# A nanobody against a bacterial TfoX N-terminal domain-containing protein

The target is a TfoX N-terminal domain-containing protein from bacteria.

Target sequence: MGHQDFAAIVLDRLLPLGEVGARAMFGCRGLYCDGTFFGIVQGERLYLKTDPATRPAYERRGMGPFRPNARQTIASFYEVPADVLTRDDELLAWAHAAVAAQRRLKAAGHRRARQSRPGEVDAER

Starting nanobody, numbered sequentially along the chain: QVQLVESGGGLVQAEGSLRLSCLVSGDIPDSYVLGWYRQAPGKQREFVARILSSGSTKYADSVRGRFTISKDNSKKTLYLQMGSLQPEDTAVYYCRLVSYSTYWGQGTQVTVSS

In silico complex, binder last:
Amino acid sequence: MGHQDFAAIVLDRLLPLGEVGARAMFGCRGLYCDGTFFGIVQGERLYLKTDPATRPAYERRGMGPFRPNARQTIASFYEVPADVLTRDDELLAWAHAAVAAQRRLKAAGHRRARQSRPGEVDAER
Amino acid sequence: QVQLVESGGGLVQAEGSLRLSCLVSGDIPDSYVLGWYRQAPGKQREFVARILSSGSTKYADSVRGRFTISKDNSKKTLYLQMGSLQPEDTAVYYCRLVSYSTYWGQGTQVTVSS
Repeated sequence: MGHQDFAAIVLDRLLPLGEVGARAMFGCRGLYCDGTFFGIVQGERLYLKTDPATRPAYERRGMGPFRPNARQTIASFYEVPADVLTRDDELLAWAHAAVAAQRRLKAAGHRRARQSRPGEVDAER
Repeated sequence: QVQLVESGGGLVQAEGSLRLSCLVSGDIPDSYVLGWYRQAPGKQREFVARILSSGSTKYADSVRGRFTISKDNSKKTLYLQMGSLQPEDTAVYYCRLVSYSTYWGQGTQVTVSS
């Protein structure tokens, strides 16, 4: 319960996005907005969905992709910088962009699950 | 790169109304928070209102019911309709856009006389 409180805290701050919730995943929590999977919480870290247009903003902050364990990388989700986590409007803007990125990928209809190479998992839905 | 230019400030009598505009130009992201802040002489800049790209709004308690934030996507313009103005609303009003970066306008002066 204590460590899972971080996901609840994040979701409470993201209520302005829409109907937000979390679902258990193996070793983490998946975050959804109106049915769109847009984020992952593991421990006290938040990772948000990216695409090639949004990912550079994370990289400029020195953030990397989500690694659920030493053997896997989920390359489309990137860690949110700590300063963004402490500022409501920034967190809202970044999370909204993540929801929008996922919706564009679904609307384009070209997103496909790929067989992972060792150390990489595509978590697109 | 985003640019914000405020307009519509001026001198108005107490209980009067004024509409501020903020023209947003440049590489406008798909997702953002747009808002109004204000700063009175000798005071800290304070939150007034914000609107998400989705249309969701929030207001400071001191202005709720008197001010209305809105946007016109076709004109790339943020508005603040200010009604029932009081001398305490006197300030420089700033437009703000937050995405992966934060952008501020130069501000527009609003002066409410009694």

All structures and binding outcomes here come from computation, and none from measurement.

## 1. Glycine in place of Tyr100

Predicted binding strength with glycine in place of the binder's Tyr100 is far lower than for the starting design. In CDR3, the tyrosine lies against the target's Thr54, Ala57, Tyr58, Trp94 and Ala97. Glycine has no side chain to cover this largely nonpolar helical surface, and the variant cannot be placed on the target with confidence. The ring probably serves as an anchor.

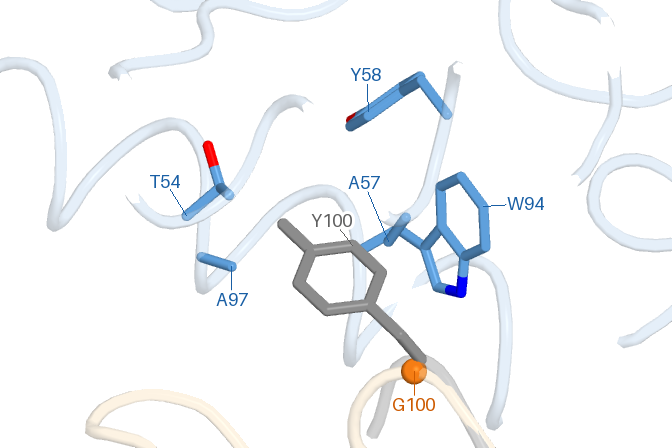
Glycine in place of Tyr100, laid onto the earlier pose, with the old side chain gray, the new residue orange and the target's Thr54, Ala57, Tyr58, Trp94 and Ala97 blue. The close-ups each come from a single predicted structure, whose polar contacts are dashed; the discussion ignores those that don't recur across predictions.

## 2. Tyrosine in place of Val98

For predicted binding, tyrosine in place of the binder's Val98 is strongly detrimental. This CDR3 valine rests against the target's Glu90, whereas the tyrosine variant finds no reliable pose. A large aromatic ring may simply not fit so close to the target helix. The starting design remains the current lead.

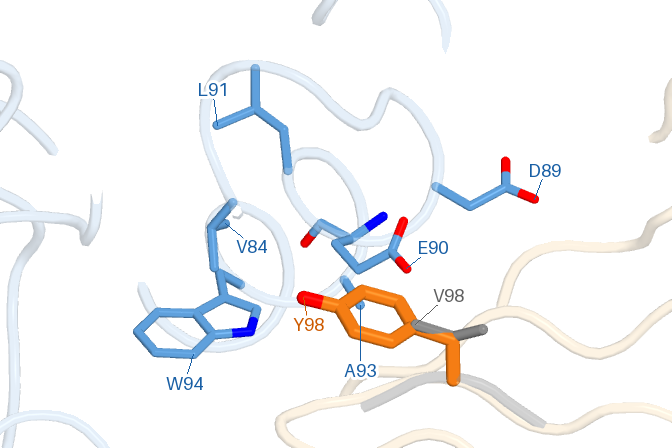
Tyrosine in place of Val98, laid onto the earlier pose, with target residues including Asp89, Glu90, Ala93 and Trp94.

## 3. Aspartate in place of Ser101

According to the model, aspartate in place of the binder's Ser101 likely enhances binding greatly. Neither side chain makes lasting contact with the target from this CDR3 position, although elsewhere the binder's Ser31 gains a hydrogen bond to the target's His96. The contacts do little to explain so large a gain, which may arise indirectly through loop shape or charge. The variant becomes the current lead.

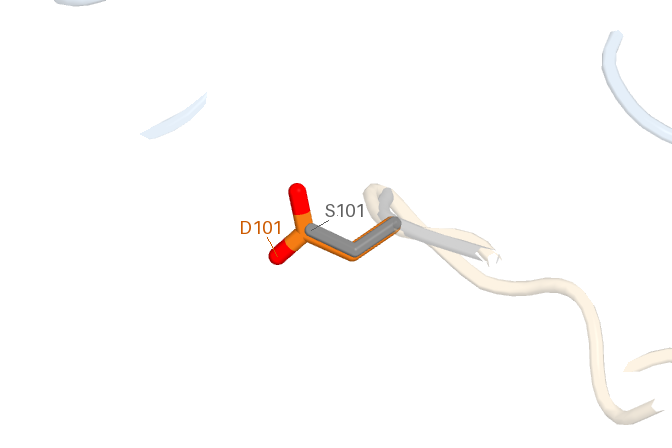
Aspartate in place of Ser101, with no target residue near enough to be drawn.

## 4. Proline in place of Tyr100

Proline in place of Tyr100 gives a much worse binder in the prediction. It still meets the target's Thr54, Ala57 and Trp94, but not Tyr58 or Ala97. The binder's Ser31 also leaves Ala97, its Arg96 loses a salt bridge to the target's Asp89, and its Val98 moves from the target's Glu90 to Ala93. Proline seems too short to span the patch, and its constrained backbone may disturb CDR3.

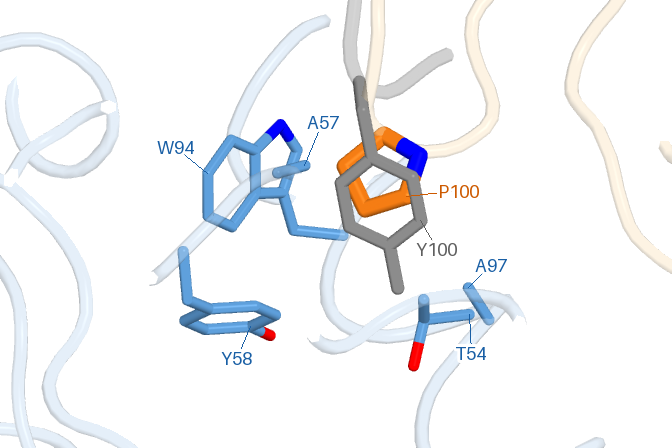
Proline in place of Tyr100, beside the target's Thr54, Ala57, Tyr58, Trp94 and Ala97.

## 5. Tryptophan in place of Leu52

As modelled, tryptophan in place of Leu52 renders the binder far less sticky toward the target. The CDR2 leucine sits against the target's Pro16, a natural nonpolar pairing. With tryptophan, no dependable arrangement of the complex emerges. Both side chains are hydrophobic, so the bulk and rigid shape of the indole are the likelier problem.

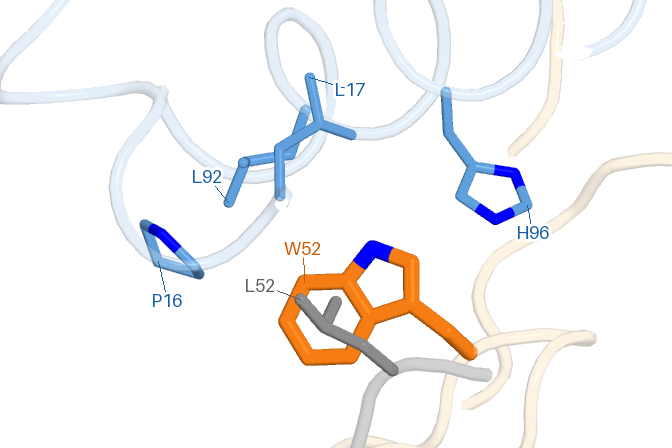
Tryptophan in place of Leu52, with the target's Pro16, Leu17, Leu92 and His96.

## 6. Glycine in place of Ser53

With glycine in place of Ser53, the binder is expected to bind less tightly. This CDR2 serine, hydrogen-bonded to the target's His96 in the starting design, only grazes it in the current lead, and glycine keeps no consistent contact. Losing even a marginal polar interaction may matter, as may the extra flexibility that glycine gives a loop.

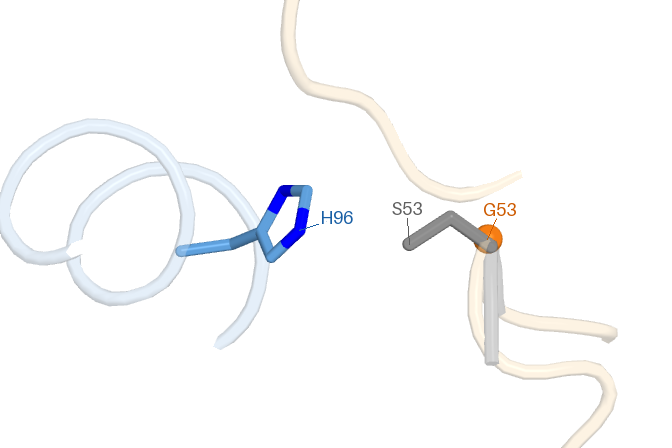
Glycine in place of Ser53, near the target's His96.

## 7. Valine in place of Ser31

Computed binding strength with valine in place of the binder's Ser31 falls far below that of the current lead. The CDR1 serine hydrogen-bonds to the target's His96 and fits against both it and Ala97. With valine the pose shifts, and the residue instead meets the target's Gln4, Ala7, Ala8 and Arg29.

CDR3 suffers too: Val98 parts from the target's Glu90, Ser99 loses its backbone hydrogen bond to the target's Trp94, and Tyr100 leaves the target's Ala57. The site beside His96 appears to suit a small polar group better than a branched hydrocarbon.

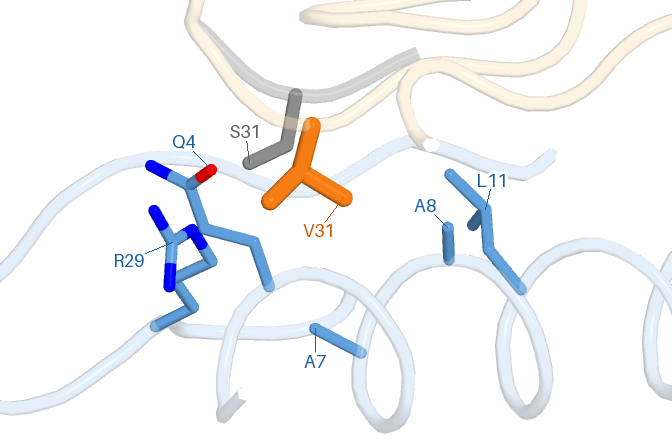
Valine in place of Ser31, with the old binder laid onto the new pose, beside the target's Gln4, Ala7, Ala8, Leu11 and Arg29.

## 8. Isoleucine in place of Val98

Isoleucine in place of the binder's Val98 is predicted to be highly detrimental to binding. Valine contacts the target's Glu90, and isoleucine reaches Asp89 and Ala93 as well. The binder's Leu52 picks up the target's Leu92, but its Ser31 loses the hydrogen bond to the target's His96. The added carbon may alter how this lead seats itself, at a cost that broader contact does not repay.

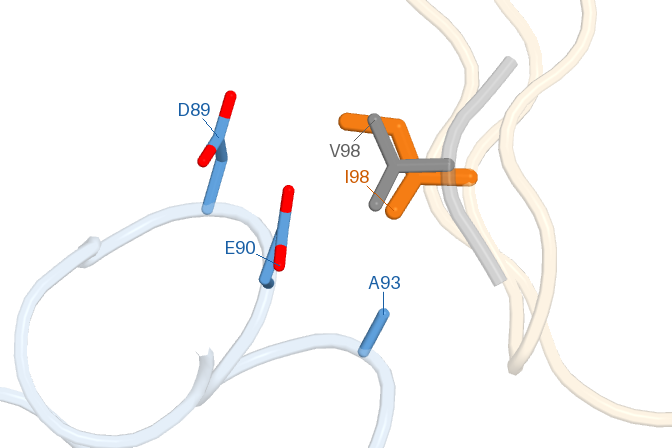
Isoleucine in place of Val98, with the target's Asp89, Glu90 and Ala93.

## 9. Valine in place of Tyr100

The model indicates that valine in place of the binder's Tyr100 likely diminishes binding severely. Like proline, valine keeps the target's Thr54, Ala57 and Trp94 and gives up Tyr58 and Ala97. The binder's Val98 gains the target's Ala93, while its Ser31 loses both the hydrogen bond to His96 and contact with Ala97. Valine lacks proline's backbone ring, so insufficient reach is a plausible shared cause.

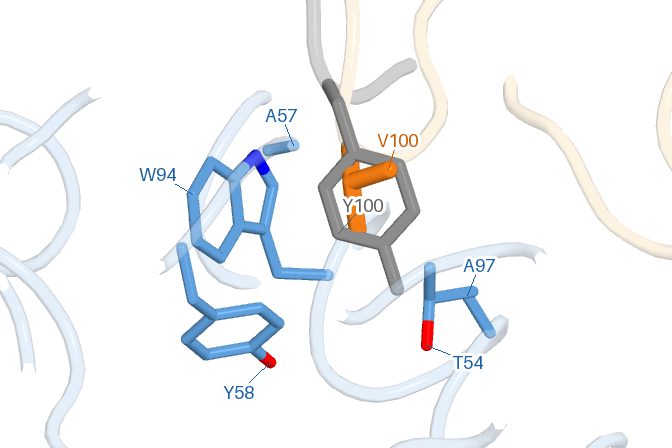
Valine in place of Tyr100, with the target's Thr54, Ala57, Tyr58, Trp94 and Ala97.

## 10. Tryptophan in place of Ser99

Tryptophan in place of Ser99 makes for a far worse predicted binder. The CDR3 serine forms a backbone hydrogen bond to the target's Trp94, whereas tryptophan lacks that bond and merely brushes the target's Ala97. Contacts at the binder's Ser31 and Val98 change as in the preceding variant. A backbone bond needs a precisely placed main chain, which a bulky side chain probably prevents here.

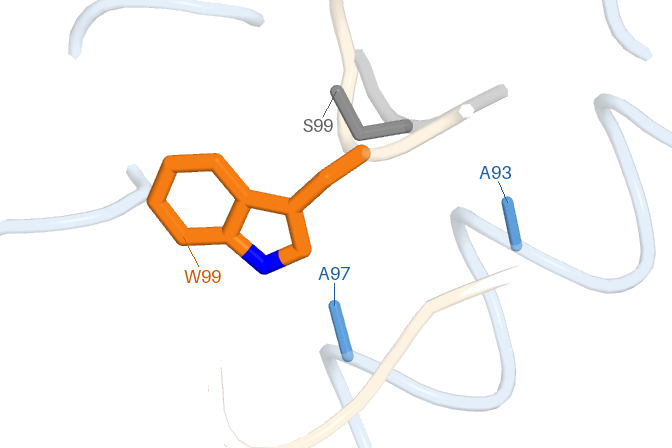
Tryptophan in place of Ser99, near the target's Ala93 and Ala97.

## 11. Tyrosine in place of Arg96

In the prediction, tyrosine in place of Arg96 makes the binder stickier toward the target. The CDR3 arginine forms salt bridges with the target's Asp89 and Glu90, while tyrosine lies against Asp89 and hydrogen-bonds to it. The binder's Val98 now reaches Asp89 too, although its Val33 loses the target's Ala93.

Salt bridges carry a cost in stripping water from charged groups and fixing a flexible side chain. A neutral, stiffer donor may engage the carboxylate more cheaply. Tyr96 joins Asp101 in the current lead.

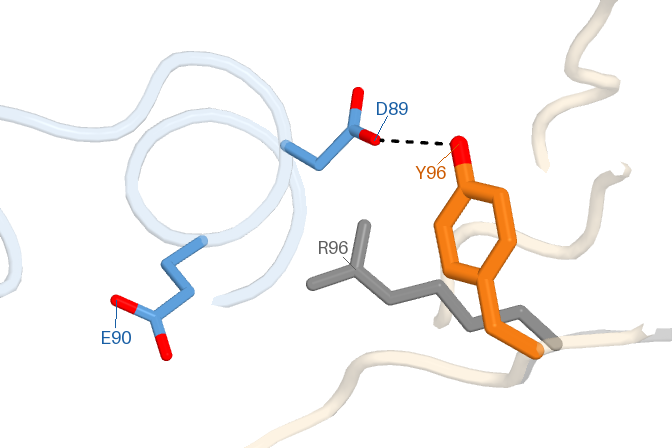
Tyrosine in place of Arg96, beside the target's Asp89 and Glu90.

## 12. Glutamine in place of Arg50

With glutamine in place of Arg50, the binder is expected to bind more tightly. At this CDR2 position, either residue only skims the target's Pro16, Asp89 and Leu92. The differences lie nearby: the binder's Val33 trades Asp89 for the target's nonpolar Leu92 and Ala93, and its framework Tyr37 gains a hydrogen bond to Asp89. A shorter, neutral side chain may let these neighbours settle against better-matched partners. Gln50 is carried forward.

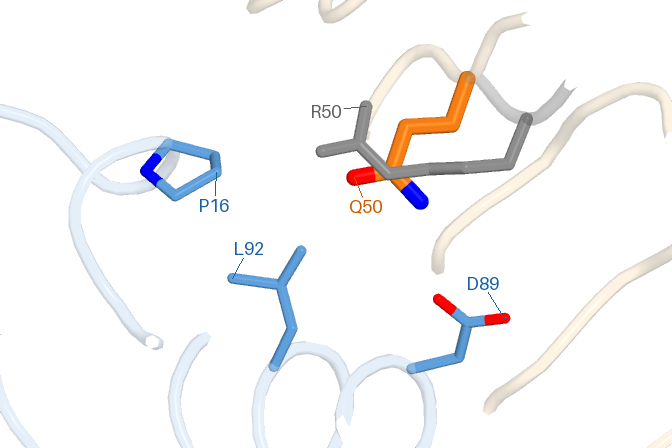
Glutamine in place of Arg50, with the target's Pro16, Asp89 and Leu92.

## 13. Threonine in place of Pro29

Modelled binding strength with threonine in place of the binder's Pro29 is much lower than for the current lead. Neither residue stays in touch with the target, so the contacts offer no explanation. Proline may hold CDR1 in a useful shape by restricting its backbone.

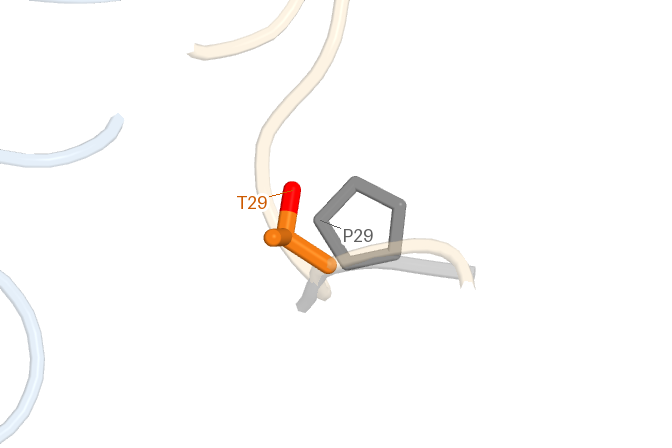
Threonine in place of Pro29, with no target residue close enough to appear.

## 14. Aspartate in place of Ser54

For computed binding, aspartate in place of the binder's Ser54 is detrimental. Serine has only glancing contact with the target's His96, and aspartate lies more fully against it. Elsewhere in CDR2, however, Leu52 loses the target's Pro16, and Ser56 loses its hydrogen bond to that proline's backbone. The larger, charged residue may draw the loop away from Pro16.

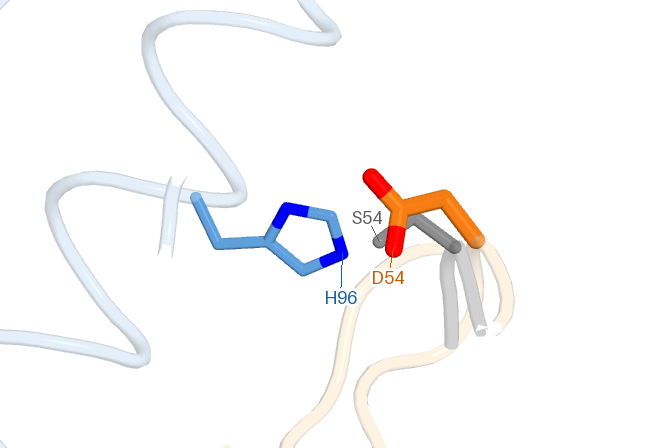
Aspartate in place of Ser54, beside the target's His96.

## 15. Valine in place of Leu52

By the model's account, valine in place of the binder's Leu52 likely diminishes binding. In the current lead, leucine spans the target's Pro16, Leu17, Leu92 and His96, of which valine retains only His96. The binder's Tyr37 also loses its hydrogen bond to the target's Asp89.

New interactions do not compensate: the binder's Ser31 hydrogen-bonds to His96, its Ser56 rests on Pro16, and its Lys58 forms a salt bridge with the target's Asp88. Together with the tryptophan result, this suggests a hydrophobic site sized for leucine.

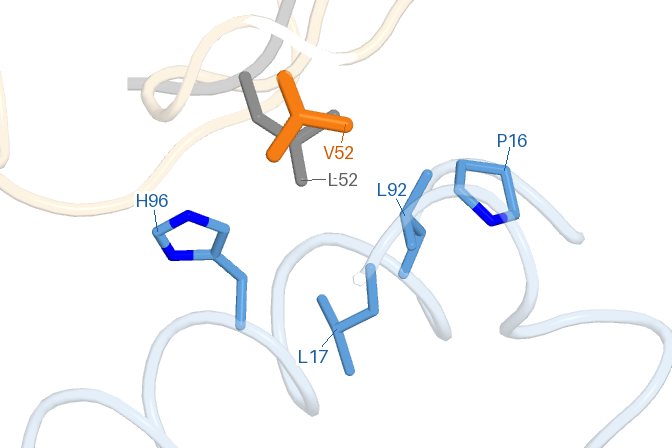
Valine in place of Leu52, with the target's Pro16, Leu17, Leu92 and His96.

## 16. Proline in place of Tyr100

Proline in place of Tyr100, now in a lead carrying Gln50 and Tyr96, yields a much worse predicted binder. Contact with the target's Tyr58 and Ala97 disappears again. The binder's Ser31 gains a hydrogen bond to the target's His96 but no longer nestles against it or Ala97, and its Val33 leaves the target's Leu92. New contacts from the binder's Gln50 and Lys58 to the target's Asp89 and Asp88, respectively, apparently cannot replace the aromatic ring.

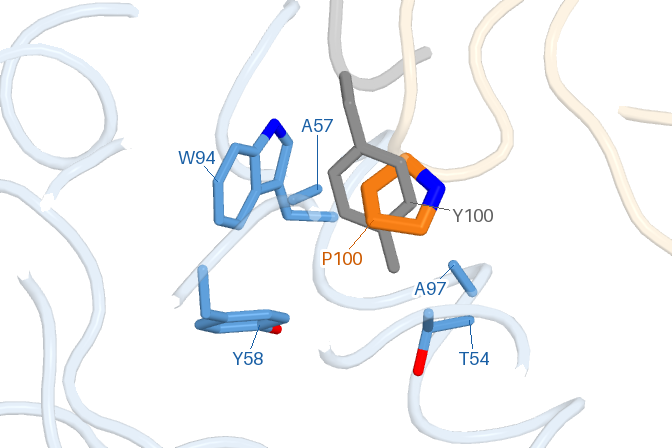
Proline in place of Tyr100, among the target's Thr54, Ala57, Tyr58, Trp94 and Ala97.

## 17. Isoleucine in place of Val98

Modelled alongside Gln50 and Tyr96, isoleucine in place of Val98 leaves the binder about as sticky as the current lead. Both side chains contact the target's Asp89, Glu90 and Ala93. The contrast with variant 8 suggests that context matters: valine already reaches all these residues here, so isoleucine may require little readjustment. The current lead keeps valine.

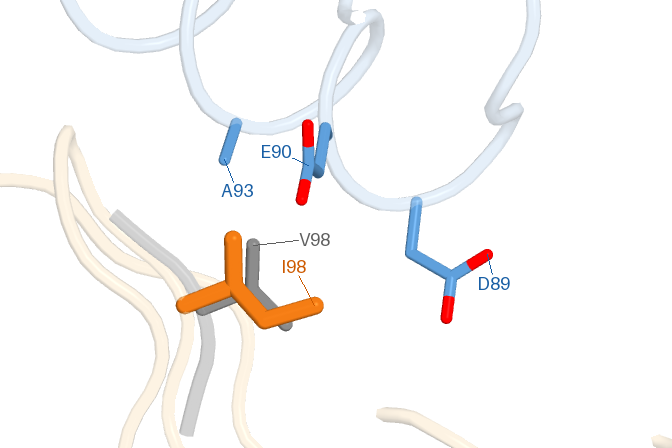
Isoleucine in place of Val98, beside the target's Asp89, Glu90 and Ala93.

## 18. Methionine in place of Tyr100

With methionine in place of Tyr100, the binder is expected to bind less tightly. Methionine preserves contact with the target's Thr54, Ala57, Tyr58 and Trp94, missing only Ala97. The penalty is milder than for glycine, proline or valine, consistent with a need to cover the whole patch. A long, flexible chain seems to be a partial substitute for a broad ring.

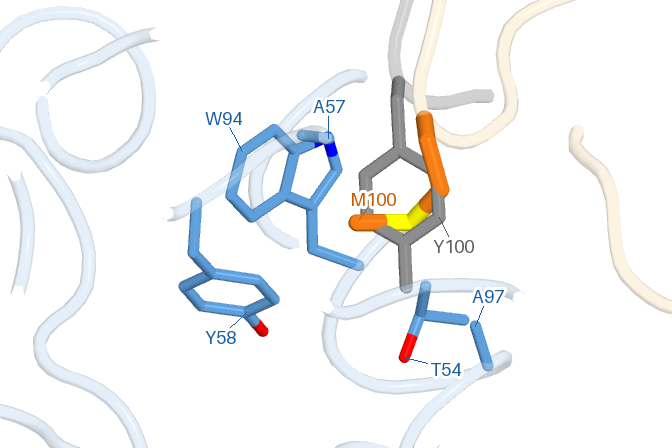
Methionine in place of Tyr100, with the target's Thr54, Ala57, Tyr58, Trp94 and Ala97.

## The final design and what the target wants

The best design has glutamine in place of Arg50, tyrosine in place of Arg96 and aspartate in place of Ser101. It is predicted to bind far better than the starting nanobody, and its interface is modelled with confidence.

Final sequence: QVQLVESGGGLVQAEGSLRLSCLVSGDIPDSYVLGWYRQAPGKQREFVAQILSSGSTKYADSVRGRFTISKDNSKKTLYLQMGSLQPEDTAVYYCYLVSYDTYWGQGTQVTVSS

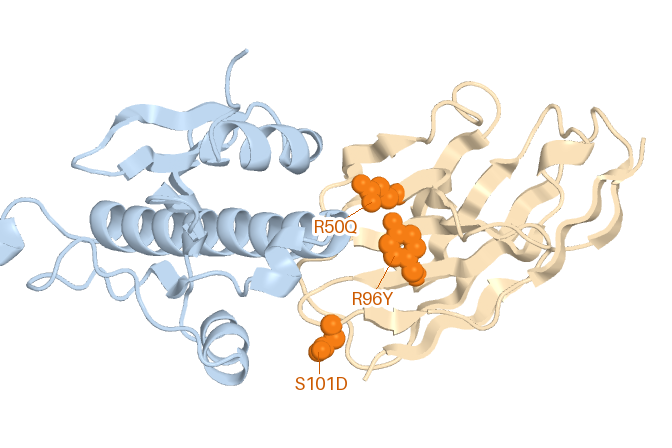
The whole final complex, with the target pale blue, the binder pale orange and the side chains that differ from the start as orange spheres.

The predictions favor a broad aromatic side chain at binder position 100, where tyrosine covers the target's Thr54, Ala57, Tyr58, Trp94 and Ala97. They also favor a medium-sized aliphatic residue at position 52, where leucine fits against the target's Pro16, Leu17, Leu92 and His96. Position 98 does well with compact valine, and isoleucine matches it only in the later background.

Around the target's Asp89, the preferred partners are neutral: the binder's Tyr96 and Tyr37 supply hydrogen bonds, with Gln50 nearby and Val33 against the target's Leu92 and Ala93. Small polar residues complete the interface, with the binder's Ser31, Ser53 and Ser54 beside the target's His96, Ser56 bonded to the backbone of the target's Pro16, and Ser99 making a backbone bond to the target's Trp94. The binder's Pro29 and Asp101 are favored even without steady contact.

The predictions argue against shrinking binder positions 52, 53 or 100, placing large aromatic rings at 52, 98 or 99, and introducing valine at 31 or aspartate at 54. They favor side chains that fit the existing pose over those that gain new contacts by disturbing it.